# Substitutions in a nanobody modelled against a metal-dependent transcriptional regulator

The starting design was a 114-residue nanobody, modelled with all three complementarity-determining regions (CDRs) against helices of a metal-dependent transcriptional regulator from the Terrabacteria group. Every structure and binding effect described here was computed, not measured.

Target sequence: MSKKIYESGEMYLETILRLKETQETVRFVDIVKETKKAKSTVSQALTELKTKSFLKEGPNGELLLTKKGRKVAEDIYEKHCILTEFFIKLGVDPRIAEEDSCKFEHDISEETFQAIKKALEKGEPL

Starting nanobody: QVQLVESGGGLVQAEGSLRLSCLVSGDYSLLSPLGWYRQAPGKQREFVARIITESMISYADSVRGRFTISKDNSKKTLYLQMGSLQPEDTAVYYCRLFDRKTYWGQGTQVTVSS

Predicted complex (target, then binder):
Amino acid sequence: MSKKIYESGEMYLETILRLKETQETVRFVDIVKETKKAKSTVSQALTELKTKSFLKEGPNGELLLTKKGRKVAEDIYEKHCILTEFFIKLGVDPRIAEEDSCKFEHDISEETFQAIKKALEKGEPL
Amino acid sequence: QVQLVESGGGLVQAEGSLRLSCLVSGDYSLLSPLGWYRQAPGKQREFVARIITESMISYADSVRGRFTISKDNSKKTLYLQMGSLQPEDTAVYYCRLFDRKTYWGQGTQVTVSS
Repeated sequence: MSKKIYESGEMYLETILRLKETQETVRFVDIVKETKKAKSTVSQALTELKTKSFLKEGPNGELLLTKKGRKVAEDIYEKHCILTEFFIKLGVDPRIAEEDSCKFEHDISEETFQAIKKALEKGEPL
Repeated sequence: QVQLVESGGGLVQAEGSLRLSCLVSGDYSLLSPLGWYRQAPGKQREFVARIITESMISYADSVRGRFTISKDNSKKTLYLQMGSLQPEDTAVYYCRLFDRKTYWGQGTQVTVSS
């Protein structure tokens, strides 16, 4: 299974989630601008997400996360936030911590993630 | 520049309720994790609750079922509804934002008398 393909889909869903918090509507052009990917690359990725029922298109081309898509986007974003905080608490520079979180958030097992989350909630890393 | 200001603390009898508020001002992402921590005298600051979105909420085991975290993005305000309060909940409660770094409020005192 290609990590690159899976990460791309999750990246687009997370991007839609983030843009919706600051915009009333999110359209194809907004995704191209935000991701800085070629239009053909974005179009192909969004079509795949629609085919797999992570995304749907409303009237006038509005991009809407399905319940399935929103779950994925929110799960990835939570991992990003928790891993970044964890790395900073370990003494990692905040910029590097965020970069490394981007590398891990798509591949970390749920068991490992939940263990990290619990460690943060205890206020002291193990 | 981000600032967090807590309010709503006070003295309450055991089994009582309080609602804490935290006004978050400045430039930050509305998806950034917001949370409540508390510190009792002589103890370490401990996690109470965190919200990222309305579907992504976490609680410390000691408060689960008694406390409810929520937020109103239009008012840039974080809330903690505290119910069934016990003397052990006595602490200074801090609002926290993580937006590339940690921001803390100055805290609000909650005192639960028996």

Residues are numbered sequentially along each chain, without an antibody numbering scheme. In CDR1, L31 lay against target L17, R18, E21 and Y77, and P33 against target C81. In CDR2, I52, T53, S55 and M56 covered the target's E74, Y77 and E78, while R50 formed a salt bridge with target E121 and S58 a hydrogen bond with target K117. Framework F47 also met E121. In CDR3, R96 paired with target E85, and F98 rested on target T84, E85 and I88.

Each candidate was made from, and compared with, the best design so far, termed the reference.

## 1. L30G+S55I

Together, L30G in CDR1 and S55I in CDR2 were predicted to diminish binding greatly. Nanobody L30 had only grazed target E21, while S55 had hydrogen-bonded to target E74. The candidate could not be placed reliably on the target. Greater loop flexibility or the missing hydroxyl might have been responsible, but the effects could not be separated here.

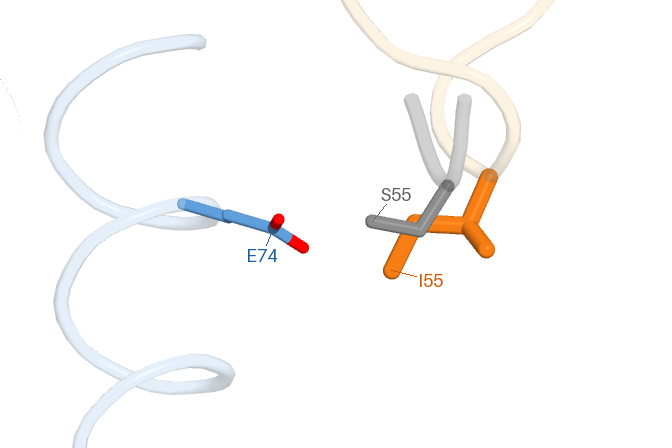
S55I beside target E74, with the old side chain in gray, the new one in orange and the target in blue. These views use one predicted model apiece and draw its polar contacts as dashes; the description keeps to bonds found in a majority of the models.

## 2. M56Y

M56Y, in CDR2, was predicted to diminish binding sharply. The methionine had lain against target E74 and E78, whereas the tyrosine variant had no dependable bound arrangement. Its large, rigid side chain may have been hard to accommodate against this helix.

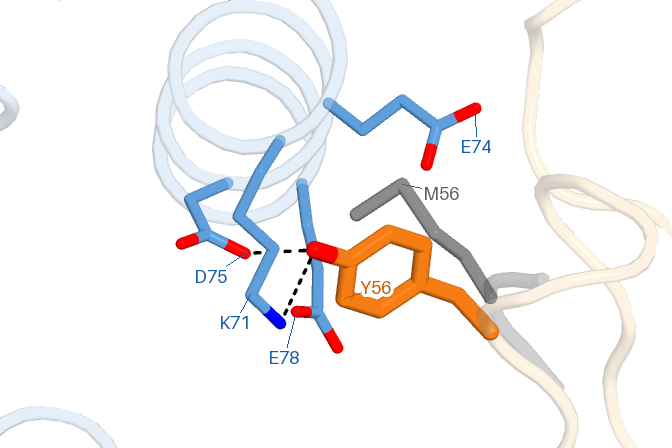
M56Y with target K71, E74, D75 and E78.

## 3. L31D

The CDR1 substitution L31D left predicted binding essentially unchanged. Aspartate gave up leucine's packing against target L17 but formed a salt bridge with R18 and an additional hydrogen bond to Y77, while still meeting E21. The polar gains plausibly offset the lost hydrophobic contact, and the starting design remained the reference.

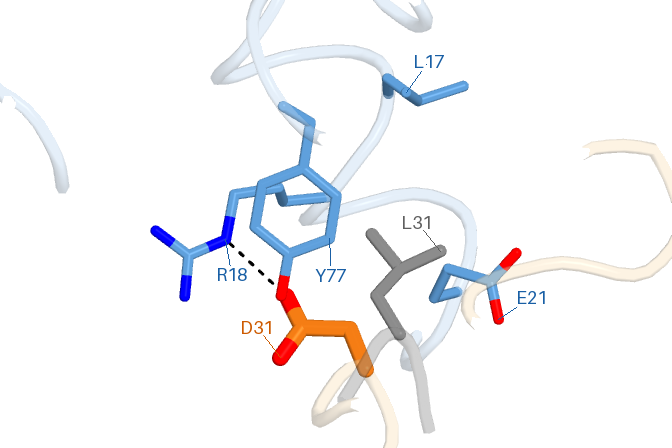
L31D among target L17, R18, E21 and Y77.

## 4. R50L

Binding was predicted to diminish with R50L in CDR2. The arginine had touched target I82 and paired with E121, despite lying near the positively charged K117. Leucine could not supply that salt bridge, a possible reason for the decline, although the candidate's placement was too uncertain to assign new contacts.

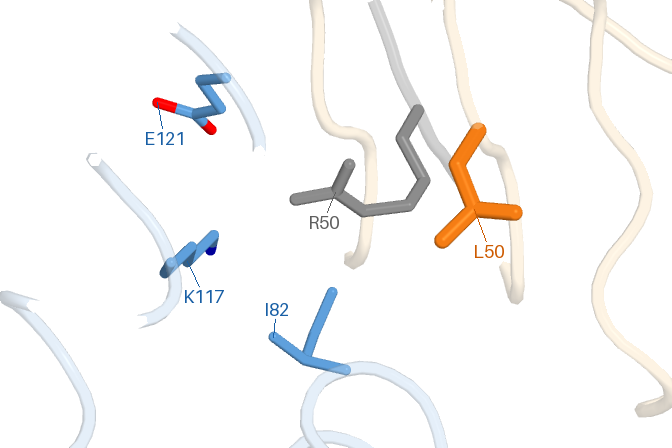
R50L with target I82, K117 and E121.

## 5. M56I

M56I was predicted to boost binding greatly, and this candidate became the reference. Like methionine, isoleucine lay against target E74 and E78. Elsewhere, framework residues Y37, R45 and W104 gained contact with target P125, while nanobody R50 left target I82 and S55 lost its hydrogen bond to E74. The shorter, branched side chain may have let the nanobody settle differently, since its own contacts did not explain the gain.

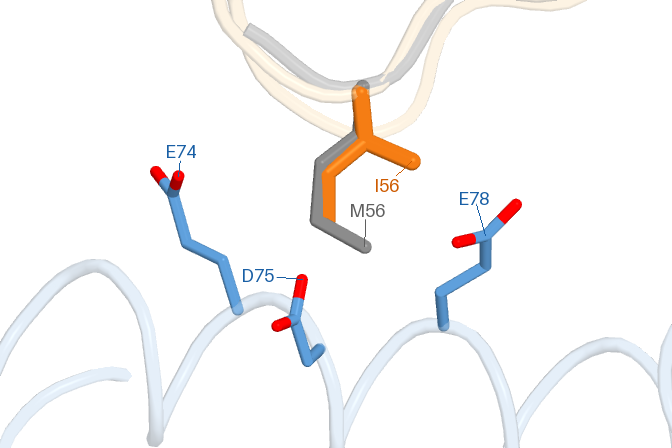
M56I beside target E74, D75 and E78.

## 6. R50G

On the new reference, R50G was predicted to diminish binding severely. Arginine's packing and salt bridge with target E121 disappeared, and glycine made no lasting contact in their place. The nanobody also lost the contacts of R45 with target P125 and I52 with target C81, along with W104's hydrogen bond to the target L126 backbone. R50 therefore appeared to steady the wider interface.

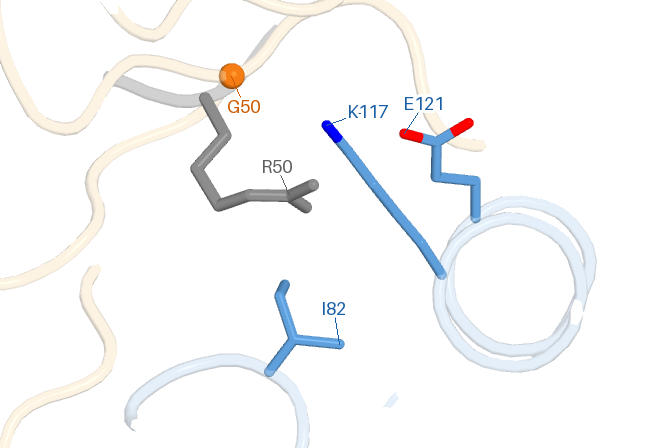
R50G with target I82, K117 and E121.

## 7. R100G+T102V

The paired CDR3 substitutions R100G+T102V were predicted to diminish binding. Position 100 only brushed target I88 and P94 with either residue, but valine failed to maintain threonine's contact with target L126. Framework packing against target P125 was also lost. This candidate alone could not show which substitution was responsible.

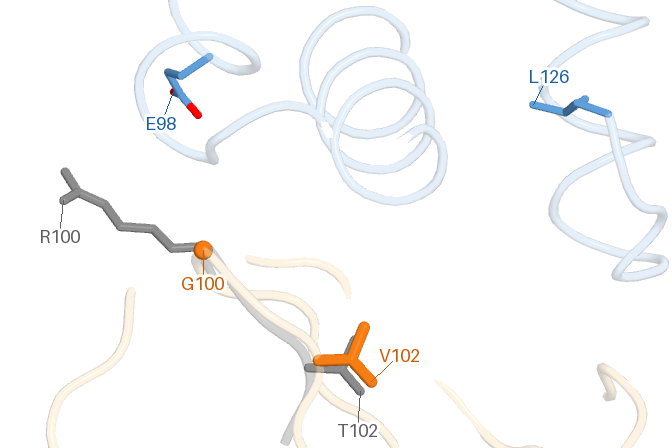
R100G+T102V with target E98 and L126.

## 8. R100G

Taken alone, R100G was predicted to diminish binding. Its marginal contact with target I88 and P94 was unchanged and offered no explanation. However, nanobody R45 left target P125, and W104 lost its hydrogen bond to target L126, so glycine may have acted indirectly by loosening CDR3.

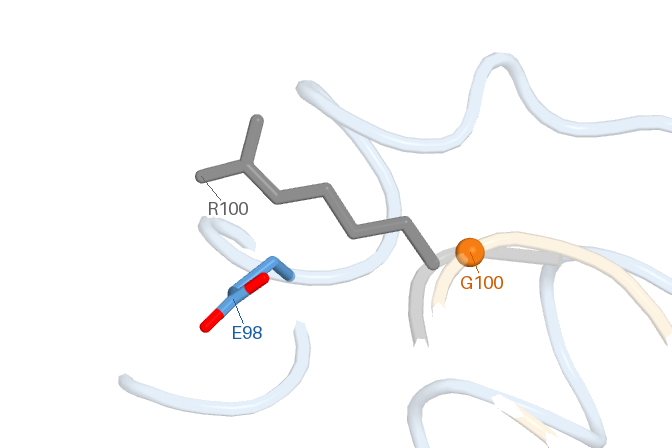
R100G and target E98.

## 9. T102V

T102V by itself was also predicted to diminish binding, so each half of the earlier pair was unfavorable. Valine, which has a methyl in place of threonine's hydroxyl, scarcely reached target L126. Nanobody Y37 and W104 lost target P125, and L31 lost target L17. Similar size was apparently insufficient to preserve the fit.

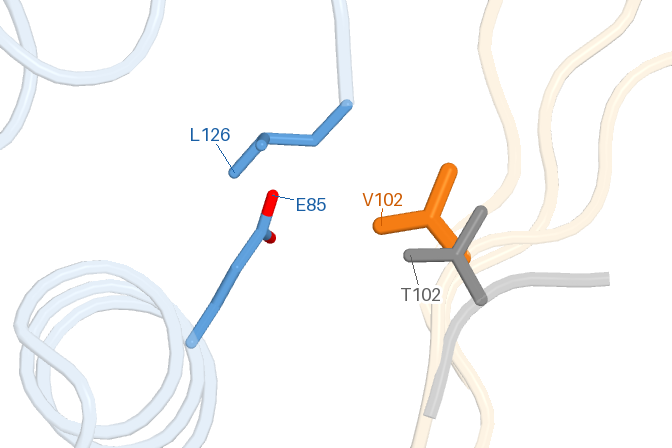
T102V with target E85 and L126.

## 10. R50H

With R50H, binding was predicted to diminish steeply. Histidine only skimmed target I82 and K117 and did not replace the salt bridge to E121. Nanobody W104 again lost its hydrogen bond to target L126. Alongside leucine and glycine, this shorter, mostly neutral residue suggested that position 50 needed arginine's reach and positive charge.

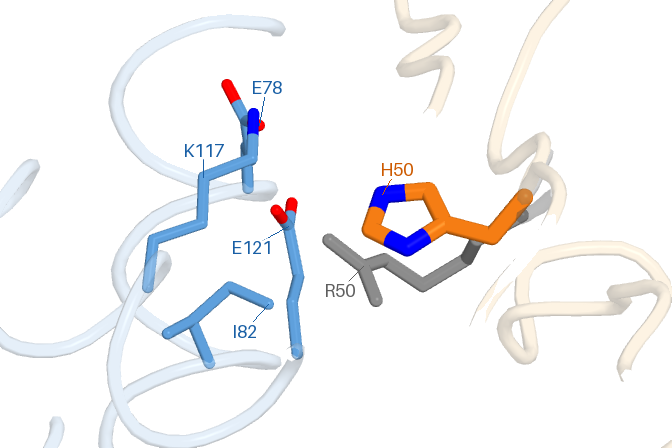
R50H among target E78, I82, K117 and E121.

## 11. S55I

Introduced singly, S55I was predicted to diminish binding. Serine made only slight contact with target E74 in this reference, whereas isoleucine packed against it. Closer contact brought no benefit, perhaps because a hydrophobic group shielded the carboxylate from water without offering a hydrogen bond.

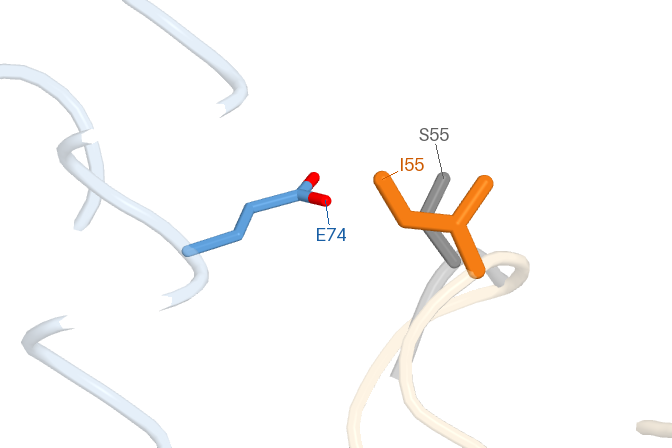
S55I beside target E74.

## 12. L31V

Shortening a CDR1 side chain through L31V was predicted to diminish binding. Valine kept target R18, E21 and Y77 but lost L17, and the nanobody shifted. Its R50 and S55 regained their initial interactions with target I82 and E74, but the framework left target P125 and R96 approached the like-charged target K89. Unlike aspartate, valine seemed to offer no polar compensation for the lost packing.

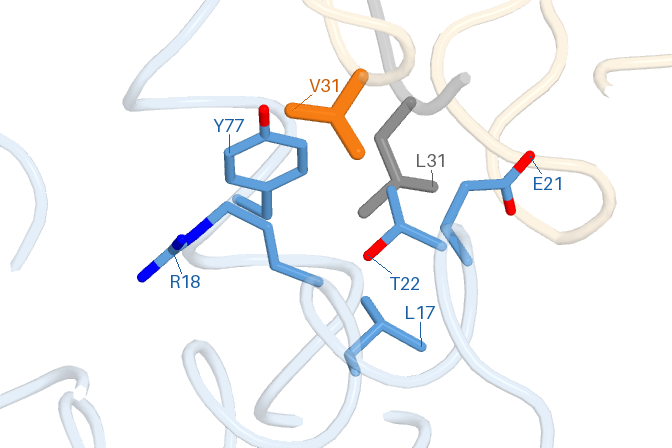
L31V among target L17, R18, E21, T22 and Y77.

## 13. I56H+T102W

The combination I56H+T102W, spanning CDR2 and CDR3, was predicted to boost binding and was carried forward as the reference. Histidine retained the contacts with target E74 and E78 and added a hydrogen bond to D75, chemistry suited to this acidic patch. Tryptophan exchanged threonine's contact with target L126 for packing against E85 and I88 and a hydrogen bond to E85. Nanobody R50 also regained target I82. Either substitution, or both, could have produced the gain.

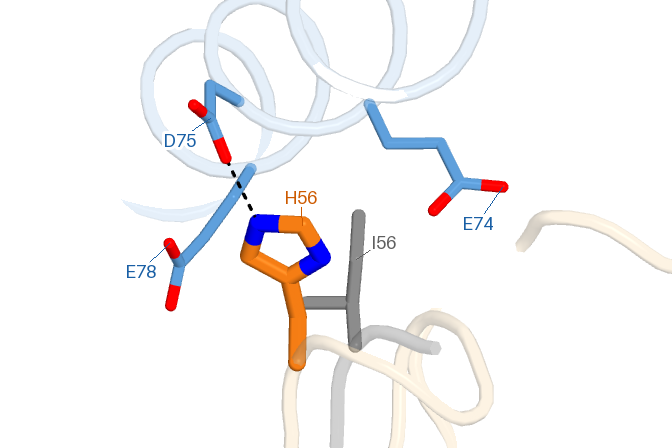
I56H with target E74, D75 and E78.

## 14. W102V

W102V was predicted to diminish binding greatly. Valine held no stable contact where tryptophan had engaged target E85 and I88, and nanobody R50 lost target I82. The large indole ring thus appeared important in this reference, although the comparison with valine did not establish its share of the preceding gain over threonine.

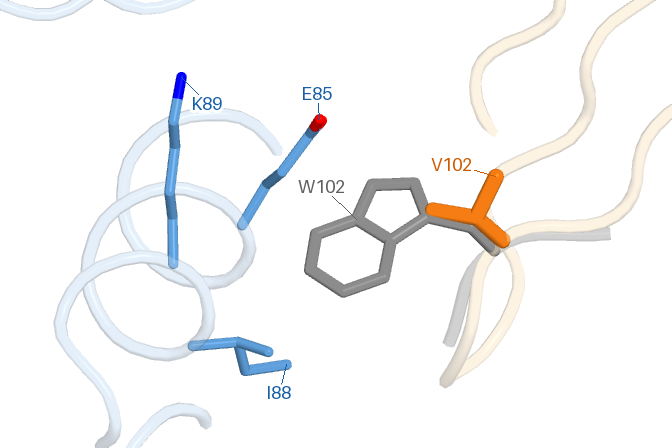
W102V with target E85, I88 and K89.

## 15. S29L+R100G

Predicted binding stayed about level with S29L+R100G, and the reference was retained. In CDR3, glycine removed a salt bridge that R100 had by now formed with target E98. In CDR1, serine had grazed target E21 and leucine only grazed E21 and T22, but nearby L31 gained a backbone hydrogen bond to E21. The changes may have offset each other, though S29L was not examined alone.

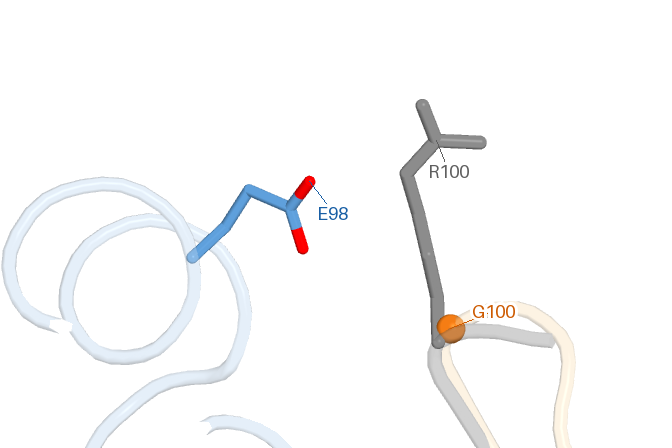
R100G and target E98.

## 16. P33V

P33V, in CDR1, was predicted to boost binding and entered the reference. Valine rested on target C81, as proline had. Nanobody S55 recovered its hydrogen bond to target E74, while W102 lost its interactions with target E85. These exchanges did not clearly explain the gain, which may have come from releasing proline's backbone constraint while keeping a small hydrophobic contact.

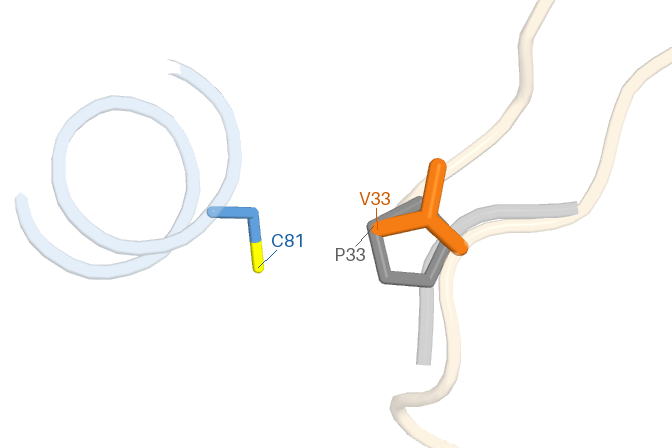
P33V beside target C81.

## 17. T53P

The CDR2 substitution T53P was predicted to diminish binding. Threonine had both packed against and hydrogen-bonded to target E74, whereas proline, which cannot donate a hydrogen bond, lay against target Y77. New contacts from nanobody Q44 to target E124 and from I52 to target I82 apparently did not make up for that loss or for the stiffer backbone.

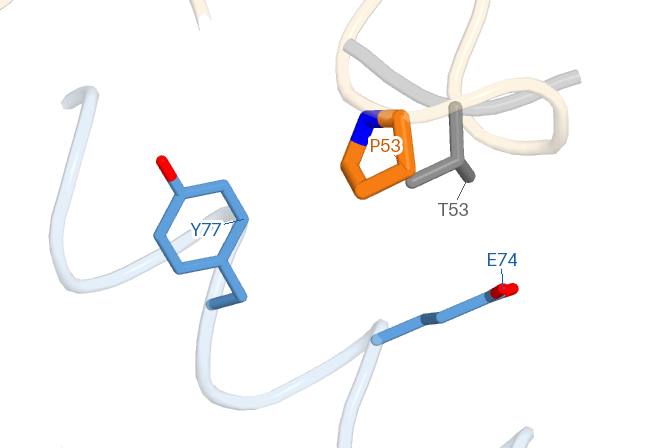
T53P with target E74 and Y77.

## The resulting design and the target's preferences

The best design overall was candidate 16, which differed from the start by P33V+M56H+T102W. Its interface was modelled with confidence, and it was predicted to bind far better than the starting nanobody.

Final nanobody: QVQLVESGGGLVQAEGSLRLSCLVSGDYSLLSVLGWYRQAPGKQREFVARIITESHISYADSVRGRFTISKDNSKKTLYLQMGSLQPEDTAVYYCRLFDRKWYWGQGTQVTVSS

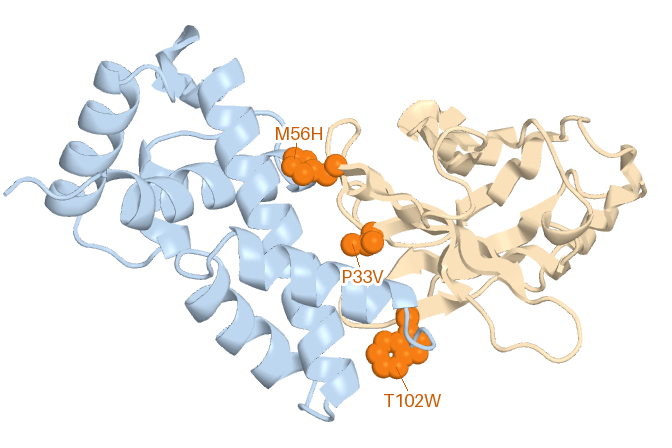
The whole final complex, with the target in pale blue, the nanobody in pale orange and side chains that differ from the start as orange spheres.

The predictions favored hydrogen-bond donors facing the target's acidic E74, D75 and E78, supplied by nanobody T53, S55 and H56, although isoleucine also served well at 56. Beside them, they favored hydrophobic packing from L31 and I52 on target Y77 and from V33 on target C81. Aspartate, able to pair with target R18, was tolerated at 31 in the starting design.

Long, positive side chains suited other target glutamates: nanobody R50 paired with E121, R96 with E85 and R100 with E98. The evidence was strongest for R50, where every replacement was unfavorable, while R96 was never varied. Large aromatic residues covered the hydrophobic surface, with F98 and W102 on target I88, and W102 and W104 on target L126. Framework contact from Y37, R45 and W104 to target P125 accompanied the large predicted gain with M56I and eroded in several poorer candidates.

The predictions argued against shortening R50, and against tyrosine at 56, isoleucine at 55, proline at 53, valine at 31 or 102, and glycine at 100 on its own.